Editing a nanobody against a DUF6036 protein

The target is a DUF6036 domain-containing protein from the bacterial family Microbacteriaceae, and the sequence here may be just one domain of it. The site spans several helices, some strands and nearby loops, mixing hydrophobic side chains with charged ones and exposed backbone.

Target sequence: MPDDQAQLFTATEILELLAELGDRLASRHETIDAYVVGGAAIAVILDSRKSTEDVDALFSNLRLAIEVGEEIAAERGLPAHWLNSSIQSYIPSWAKTEDTEAKTMVLGGLTVRLASPRWLLAMKMAAGRLKDRRDIADLIRFLDLHSAEEIVDWTIEVHGEGSVILQDSRESLIWQAEEMLRLAWPEG

The starting binder, a 118-residue nanobody: QVQLVESGGGLVQPGGSLRLSCVDSRSSYNIDEMNWYRQAPGKERELVAALMSTGVEMYADSVKGRFTISRDNAKNTVYLQMRDLKPEDTAVYYCNLDDFKHPGDEPWGQGTQVTVSS

Predicted starting complex, target first:
Amino acid sequence: MPDDQAQLFTATEILELLAELGDRLASRHETIDAYVVGGAAIAVILDSRKSTEDVDALFSNLRLAIEVGEEIAAERGLPAHWLNSSIQSYIPSWAKTEDTEAKTMVLGGLTVRLASPRWLLAMKMAAGRLKDRRDIADLIRFLDLHSAEEIVDWTIEVHGEGSVILQDSRESLIWQAEEMLRLAWPEG
Amino acid sequence: QVQLVESGGGLVQPGGSLRLSCVDSRSSYNIDEMNWYRQAPGKERELVAALMSTGVEMYADSVKGRFTISRDNAKNTVYLQMRDLKPEDTAVYYCNLDDFKHPGDEPWGQGTQVTVSS
């Protein structure tokens, strides 16, 4: 049986595609800000051996970003949704300006902001998905975190009290954070 | 406190080369990412090169292919090798080191002036 893996992108490929997006935007005399999150940000920031199926971001101009992303996909034979904002309703809109640790760089007409590890952690904690457990543990180790209360306090601060995104109780988040700490630090 | 010392700037003709250095005198190794910024007169400070903790390099479009960021761990020094310099590269250059374990502690040095003129 041939390879049935989905299309996957390395950190280098992600940066090359973002640079091409920037070139095309510049040619149109347009600019877009992109706050890049999820697996793409993880691949660039934490572990370049990881790959991801897409580049998920908050865009200052979603329609234009998708239009140009689809042009790139058609020309390179990529999935049409390689560039998307599929979790836009699941991350705080203010992350674009309040994540002051985000690495920000201008690539032609595209200003790329890579979500910082602390903000990525808060986003993944709120999602509460089993598939995110390894990423959460990796982030905990990278940030050298040892307190469930610290992780949960930060998660609540990022999303805000009463967030529709953050549906778990503080107590539930503590139990999840304790589980992730055990995964991150198996010997203690 | 933290002391970042940039050096290696100067006056150079268009097409010339310079290598900037940045030394962290506190000897901390809680440095996750290394950055070079520049600020031209009347402009905002902009990031031109970054070396991620993964070893991934990022470059602003304006310097891609001409600038190279690197690190010498033995000397605790970060470099910016600049080639094919242009008048628009004229700016004060600053290094900055990210420590994600201690966010908000982002000292800036005095910078080093790079002037490209004929």

All structures and outcomes here are computed predictions, with no experiments behind them. Numbering runs sequentially along each chain and follows no antibody scheme.

In the starting model, the binder's Glu33, Asn35 and Asp98 gather around target Lys103. Its CDR2 loop lies along target residues 44 to 48, while CDR3 reaches target Pro117 and Phe142. Each variant edits the working design, the best binder so far, beginning with this one.

Are Met58→Gly and Tyr59→Gly worth making? Probably not; binding is predicted to fall sharply. In CDR2, Met58 rests against target Leu15, Met105 and Leu114, while Tyr59 only grazes the target. The variant cannot be placed with confidence. Adjacent glycines plausibly both uncover this hydrophobic patch and loosen the binder's backbone.

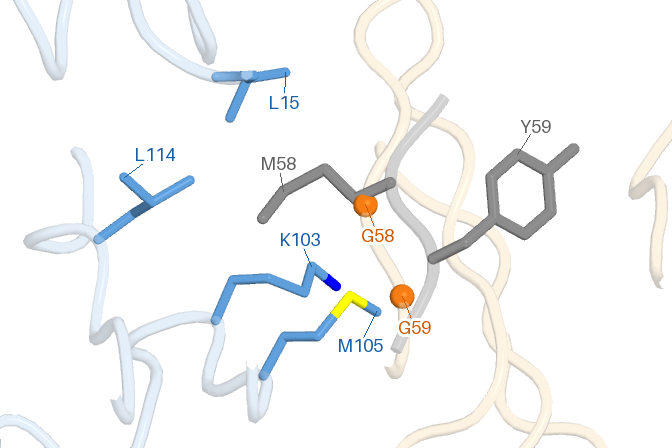
Met58→Gly and Tyr59→Gly overlaid on the earlier pose, with old side chains gray, new ones orange, and target Leu15, Met105 and Leu114 blue. Throughout, dashed lines are the polar contacts of just the one model drawn; a bond that most other predictions lack is treated as absent in the text.

Is predicted binding worse or better with Phe100→Val? Much worse. This CDR3 ring sits against target Pro117 and Phe142, and with valine no reliable binding mode emerges. Valine is hydrophobic too, but probably too short to replace a broad aromatic face.

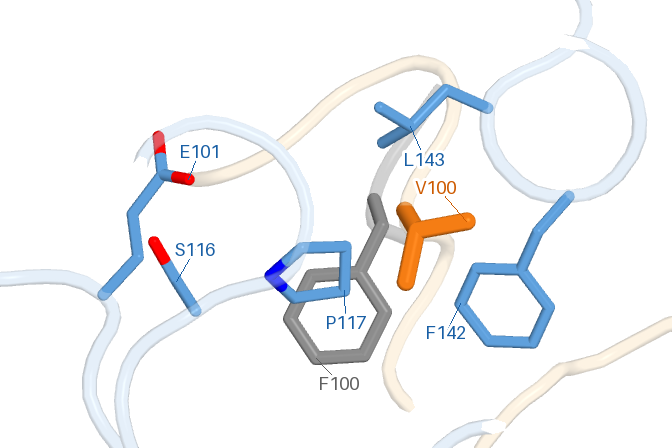
Phe100→Val beside target Pro117, Phe142 and Leu143.

Is binding diminished in the variant with Thr54→Tyr and Asp98→Gln? Yes, it is predicted to weaken. Thr54 in CDR2 hydrogen-bonds to the backbone of target Val44, and Asp98 in CDR3 forms a salt bridge with target Lys103. The variant's placement is uncertain. Tyrosine may crowd the first site and glutamine removes the charge from the second, so either could be responsible.

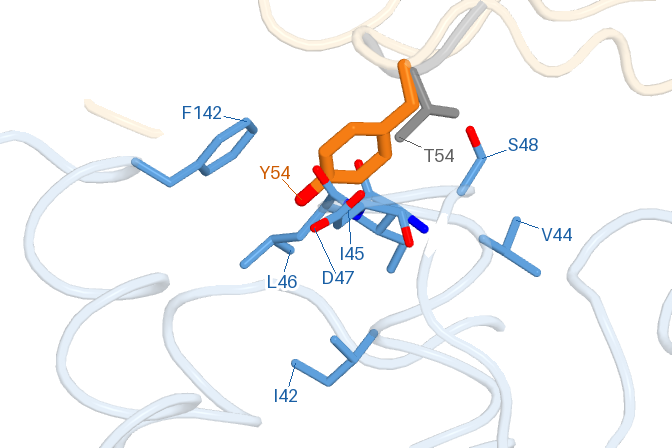
Thr54→Tyr overlaid on the earlier pose, near target Val44 through Ser48.

Would you expect Thr54→Gly with Gly104→Ser to destabilise the complex? Yes, the model points to severe destabilisation. Glycine lacks the hydroxyl that Thr54 offers target Val44. In CDR3, Gly104 only brushes target Glu101, but it may permit a loop shape that serine disfavours. There is no dependable pose to help separate these explanations.

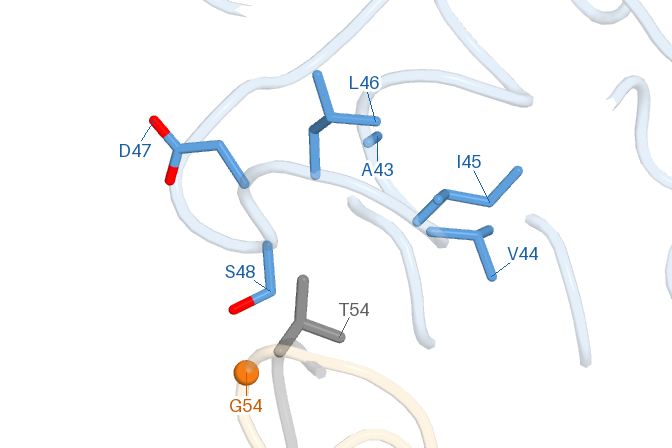
Thr54→Gly overlaid on the earlier pose, near target Ala43 through Ser48.

How does Glu106→Asp look for binding? Unremarkable, with predicted binding about the same. Neither acid makes a lasting target contact from this CDR3 position. Binder Pro103 loses touch with target Arg118 at no evident cost, and the working design stays as it is.

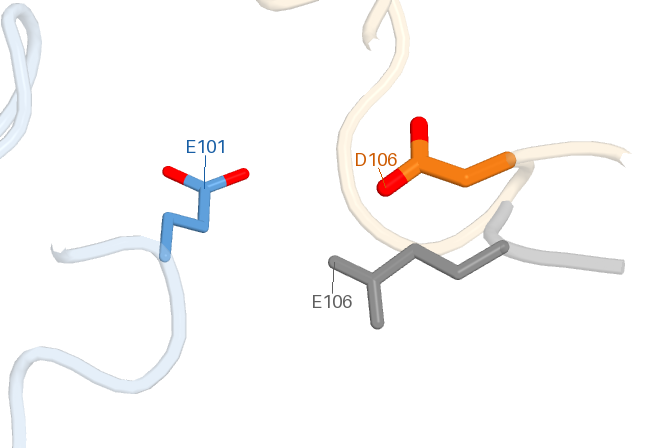
Glu106→Asp with target Glu101.

What is the net effect of Asp32→Gln and Pro103→Asp? A large predicted loss in binding. Asp32 in CDR1 touches target Phe142, and Pro103 in CDR3 lies against target Glu101 and Arg118. The variant finds no convincing fit. Losing proline may slacken the loop, and the new acid may repel target Glu101, though the CDR1 edit could also contribute.

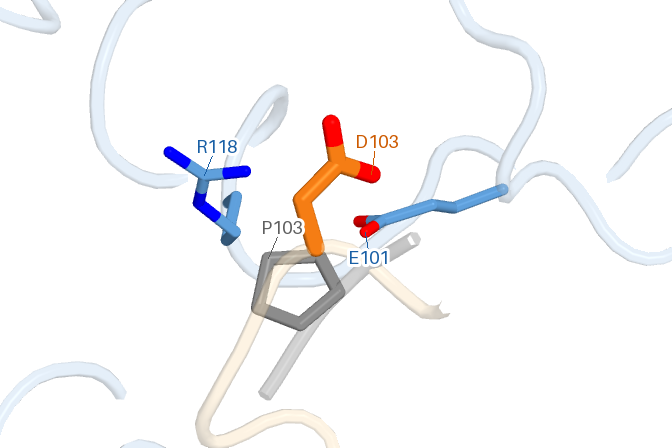
Pro103→Asp beside target Glu101 and Arg118.

Is Phe100→Gly worth a try? Probably not; a steep fall in binding is predicted. Glycine removes the whole side chain that meets target Pro117 and Phe142, and the binder's position becomes unclear. Together with the valine result, this suggests the patch needs a large side chain to cover it.

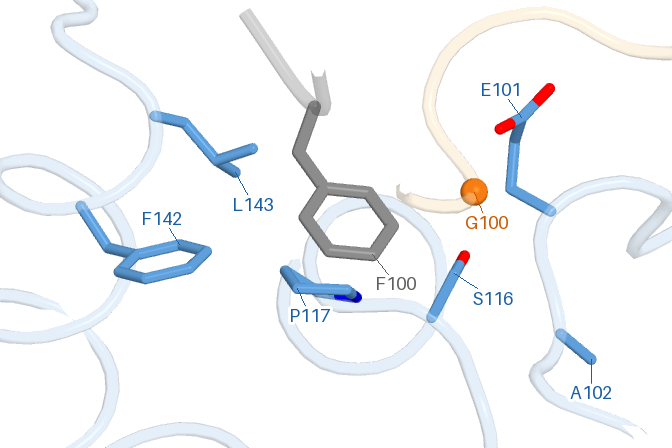
Phe100→Gly overlaid on the earlier pose, near target Pro117 and Phe142.

Is binding worse or better with Thr54→Ser and Lys101→Arg? Better, the prediction says. Ser54 keeps threonine's hydrogen bond to target Val44 and its contact with target Leu46 through Ser48, while its backbone adds hydrogen bonds to target Ile45 and Ser48. Shedding a methyl group while keeping the hydroxyl may let CDR2 settle closer. In CDR3, Arg101 lies against target Leu143 and Asp144 as lysine does, though here without the hydrogen bond to the backbone of target Phe142. Neither edit can be credited alone, and both enter the working design.

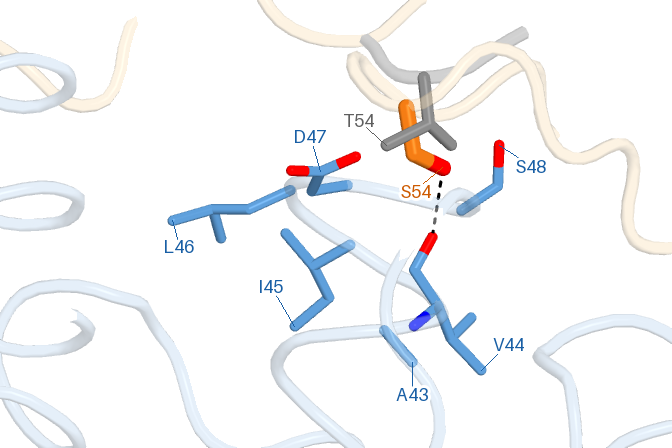
Thr54→Ser beside target Val44, Ile45 and Ser48.

Is binding diminished with Ser53→Leu and Phe100→Pro? Yes, a decline is predicted. In CDR2, Leu53 keeps serine's contact with target Phe142 and gains a backbone hydrogen bond to target Ile45. Pro100 still meets target Pro117 and Phe142 and adds Leu143, while binder Ala50 loses touch with target Lys103. These contacts hardly explain the decline, although proline may be a poor substitute for an aromatic surface.

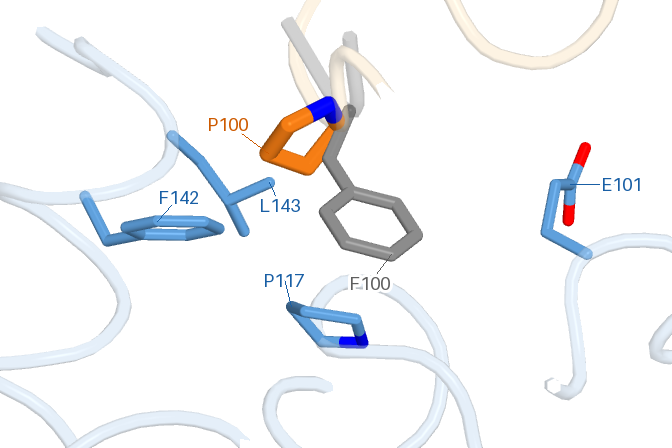
Phe100→Pro beside target Pro117, Phe142 and Leu143.

Would you expect Met52→Phe to destabilise the complex? No, modelled stability stays about the same. Met52 in CDR2 touches target Ile45 and Lys103, and the ring extends that reach to target Val44 and Leu114. Binder Val56 also picks up target Val44, but binder Ala50 loses target Lys103. The wider contact brings no clear benefit, so this variant is set aside.

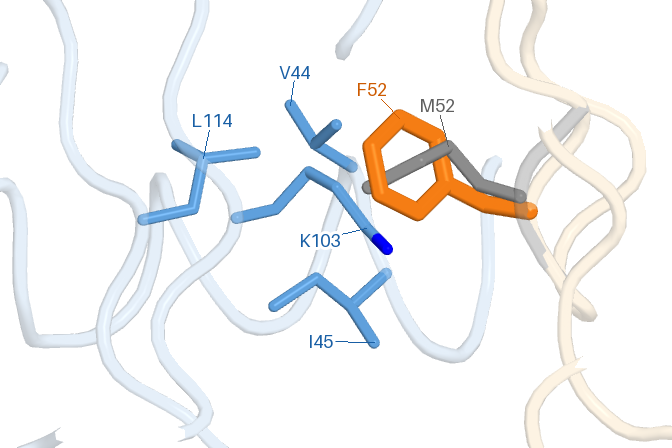
Met52→Phe among target Val44, Ile45, Lys103 and Leu114.

How do Ser53→Gln and Met58→Phe look for binding? Poor; it is predicted to deteriorate. Gln53 stays against target Phe142 and adds a backbone hydrogen bond to target Ile45. Phe58 keeps target Met105 but trades Leu15 and Leu114 for Leu107. In the binder's framework, Asp61 loses its backbone hydrogen bond to target Val106 and its contact with Gly108. New contacts from CDR3 to target Ile45 and Glu101 apparently do not compensate.

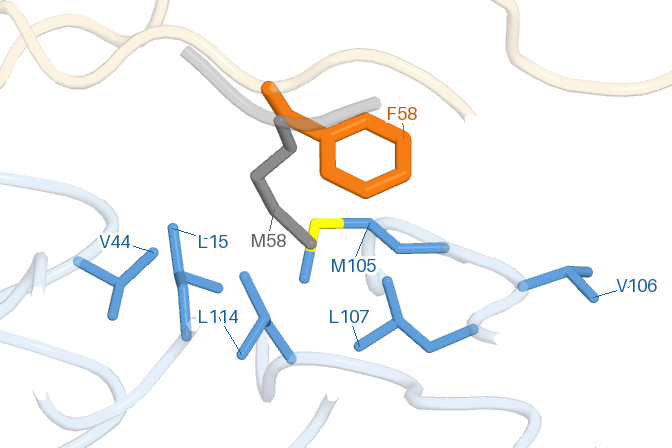
Met58→Phe near target Leu15, Met105, Leu107 and Leu114.

What is the net effect of Glu33→Asp together with Met52→Phe? A predicted gain in binding. In the working design, Glu33 of CDR1 no longer holds a steady target contact, whereas the shorter Asp33 forms a salt bridge with target Lys103. Phe52 again adds target Val44 and Leu114 to methionine's contacts. Binder Val56 meets target Val44, and binder Arg101 gains a salt bridge with target Asp144. Since Phe52 alone changes little, Asp33 appears to make the difference, at least alongside that ring, perhaps by placing its charge better. Both edits join the working design.

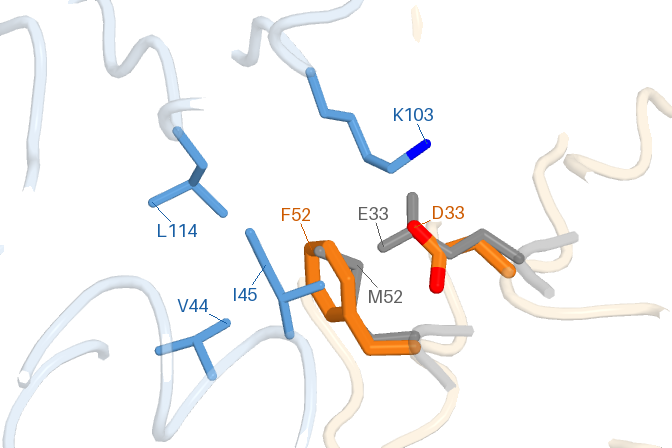
Met52→Phe and Glu33→Asp with target Val44, Ile45, Lys103 and Leu114.

Are Phe52→Asp and Arg101→His worth it? Probably not; binding is predicted to drop a long way. Aspartate puts a charge where the ring meets target Val44, Ile45 and Leu114, and burying a charge is usually costly. Histidine, shorter than arginine and mostly neutral, is unlikely to keep the salt bridge with target Asp144. Both explanations are inferences, as the variant has no trustworthy pose.

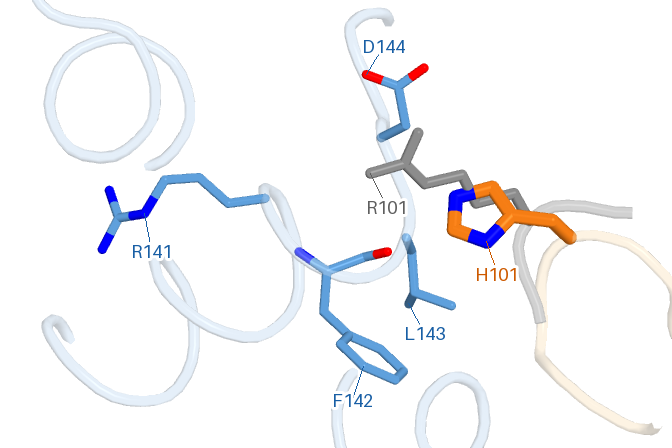
Arg101→His overlaid on the earlier pose, near target Arg141 through Asp144.

Is predicted binding worse or better with Ala50→Gly and Phe52→Tyr? Far worse. Both CDR2 residues flank target Lys103 in the working design, and the model cannot settle on a position for the variant. Tyrosine's hydroxyl may lack room or a partner among the nearby hydrophobic residues, while glycine removes a small contact and adds flexibility.

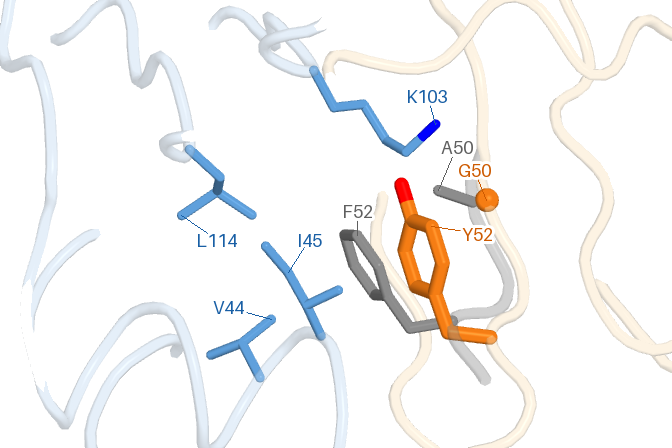
Phe52→Tyr and Ala50→Gly overlaid on the earlier pose, with target Val44, Ile45, Lys103 and Leu114.

Is binding diminished in the variant with Val56→Thr and Tyr59→Arg? Yes, greatly, according to the prediction. Val56 in CDR2 sits against target Val44 and Ser48, which the similarly shaped but polar threonine only skims. Arg59, like tyrosine, hardly reaches target Met105 and Leu107. Binder Ser53 gains a hydrogen bond to target Ile45, and binder Pro103 loses target Arg118. Weaker hydrophobic contact may matter, but these small shifts do not explain so large a loss.

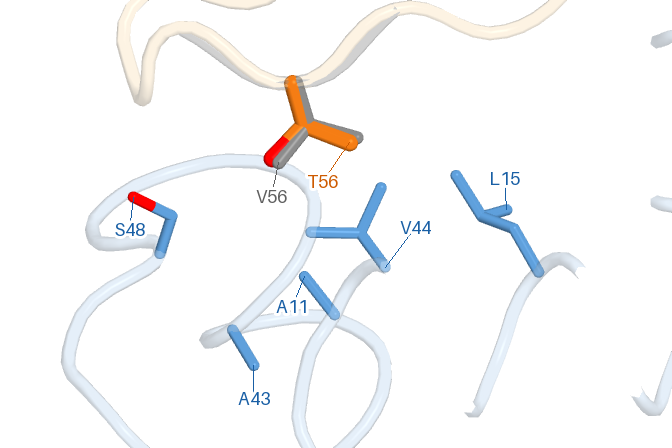
Val56→Thr near target Ala11, Leu15, Val44 and Ser48.

Would you expect Asp32→Gly with Met58→Phe to destabilise the complex? No, stability is expected to stay much the same. Gly32 gives up the contact with target Phe142, and Phe58 again swaps target Leu15 and Leu114 for Leu107. The binder's framework loses contacts along target Met105 through Leu107. These losses may be offset as binder Phe52 reaches target Met105 and binder Arg101 hydrogen-bonds to the backbone of target Arg141. Phe58 is therefore tolerable in this setting, but neither edit is kept.

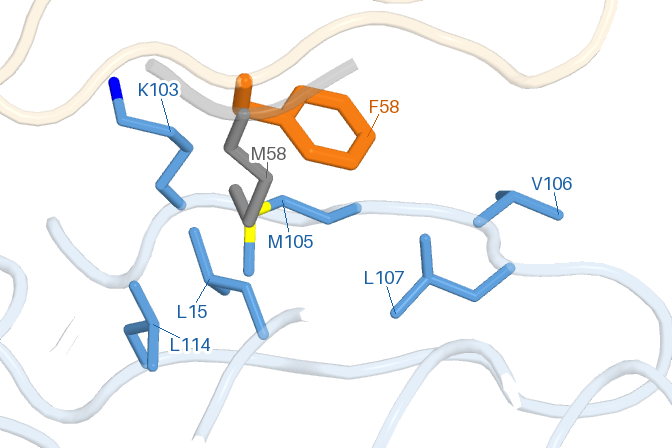
Met58→Phe with target Leu15, Met105, Val106, Leu107 and Leu114.

How do Phe52→Trp and Arg101→Asp look for binding? Very poor; predicted binding deteriorates sharply. Tryptophan may be too large for the space phenylalanine fills between target Val44, Ile45, Lys103 and Leu114. Aspartate could turn the attraction to target Asp144 into repulsion. No credible arrangement of the complex emerges, and the two effects cannot be separated.

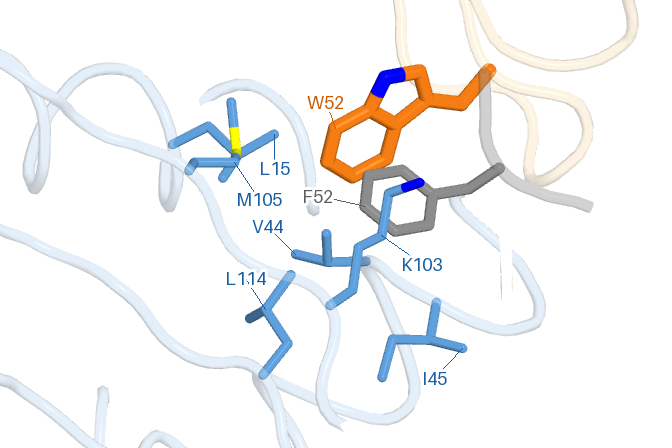
Phe52→Trp overlaid on the earlier pose, among target Val44, Ile45, Lys103 and Leu114.

What is the net effect of Phe100→Tyr? A net gain in predicted binding. Tyrosine keeps the aromatic face against target Pro117 and Phe142, just as phenylalanine does. Its hydroxyl has no identified hydrogen-bond partner on the target, so the contacts leave the gain unexplained. The edit joins the working design.

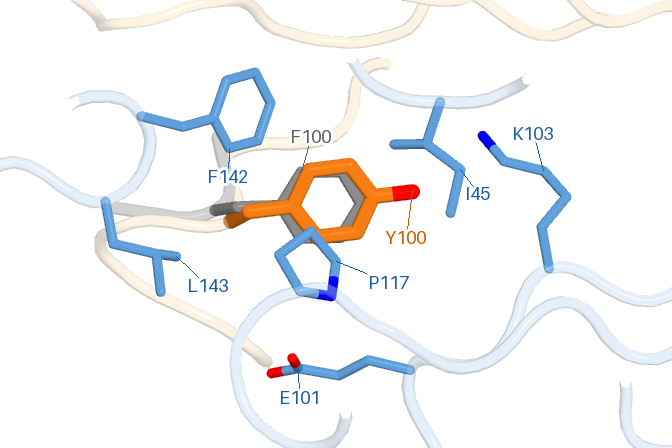
Phe100→Tyr near target Glu101, Pro117 and Phe142.

This working design is the best overall, and it is predicted to bind far better than the start, with a confidently modelled interface. It carries Glu33→Asp, Met52→Phe, Thr54→Ser, Phe100→Tyr and Lys101→Arg, all fairly conservative edits.

Final sequence: QVQLVESGGGLVQPGGSLRLSCVDSRSSYNIDDMNWYRQAPGKERELVAALFSSGVEMYADSVKGRFTISRDNAKNTVYLQMRDLKPEDTAVYYCNLDDYRHPGDEPWGQGTQVTVSS

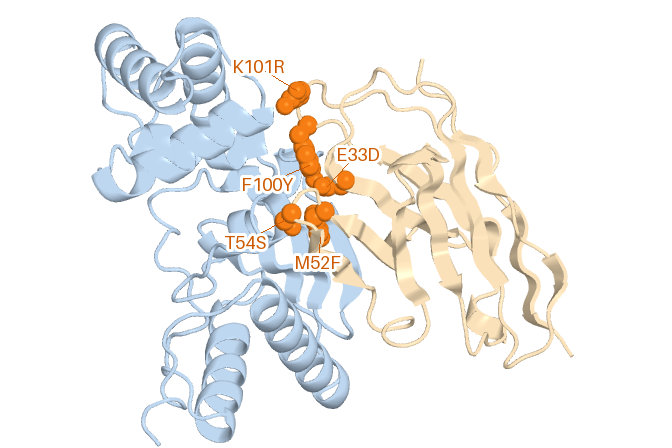
The whole final complex, with the target pale blue, the binder pale orange and side chains that differ from the start as orange spheres.

The predictions favor a binder that surrounds target Lys103, with Asp33, Asn35 and Asp98 meeting its charge and Leu47, Ala50 and Phe52 lying alongside it. For the neighbouring hydrophobic surface, they favor phenylalanine or methionine at binder position 52, valine at 56 and methionine at 58, where phenylalanine can be tolerated. Binder position 54 suits a small hydroxyl side chain that lets the loop hydrogen-bond along the target's backbone. In CDR3, position 100 wants an aromatic ring against target Pro117 and Phe142, with tyrosine the best tried, and 101 suits a long, positive side chain beside target Asp144.

The clearest thing to avoid is a small side chain at binder position 100. The other warnings come from paired edits and are less certain: the predictions disfavor glycine at 50, 54, 58 or 59, added bulk at 53 or 54, a polar residue at 56, and a charge or a larger ring at 52. They also favor keeping the binder's negative charge at 98, its positive charge at 101 and its proline at 103.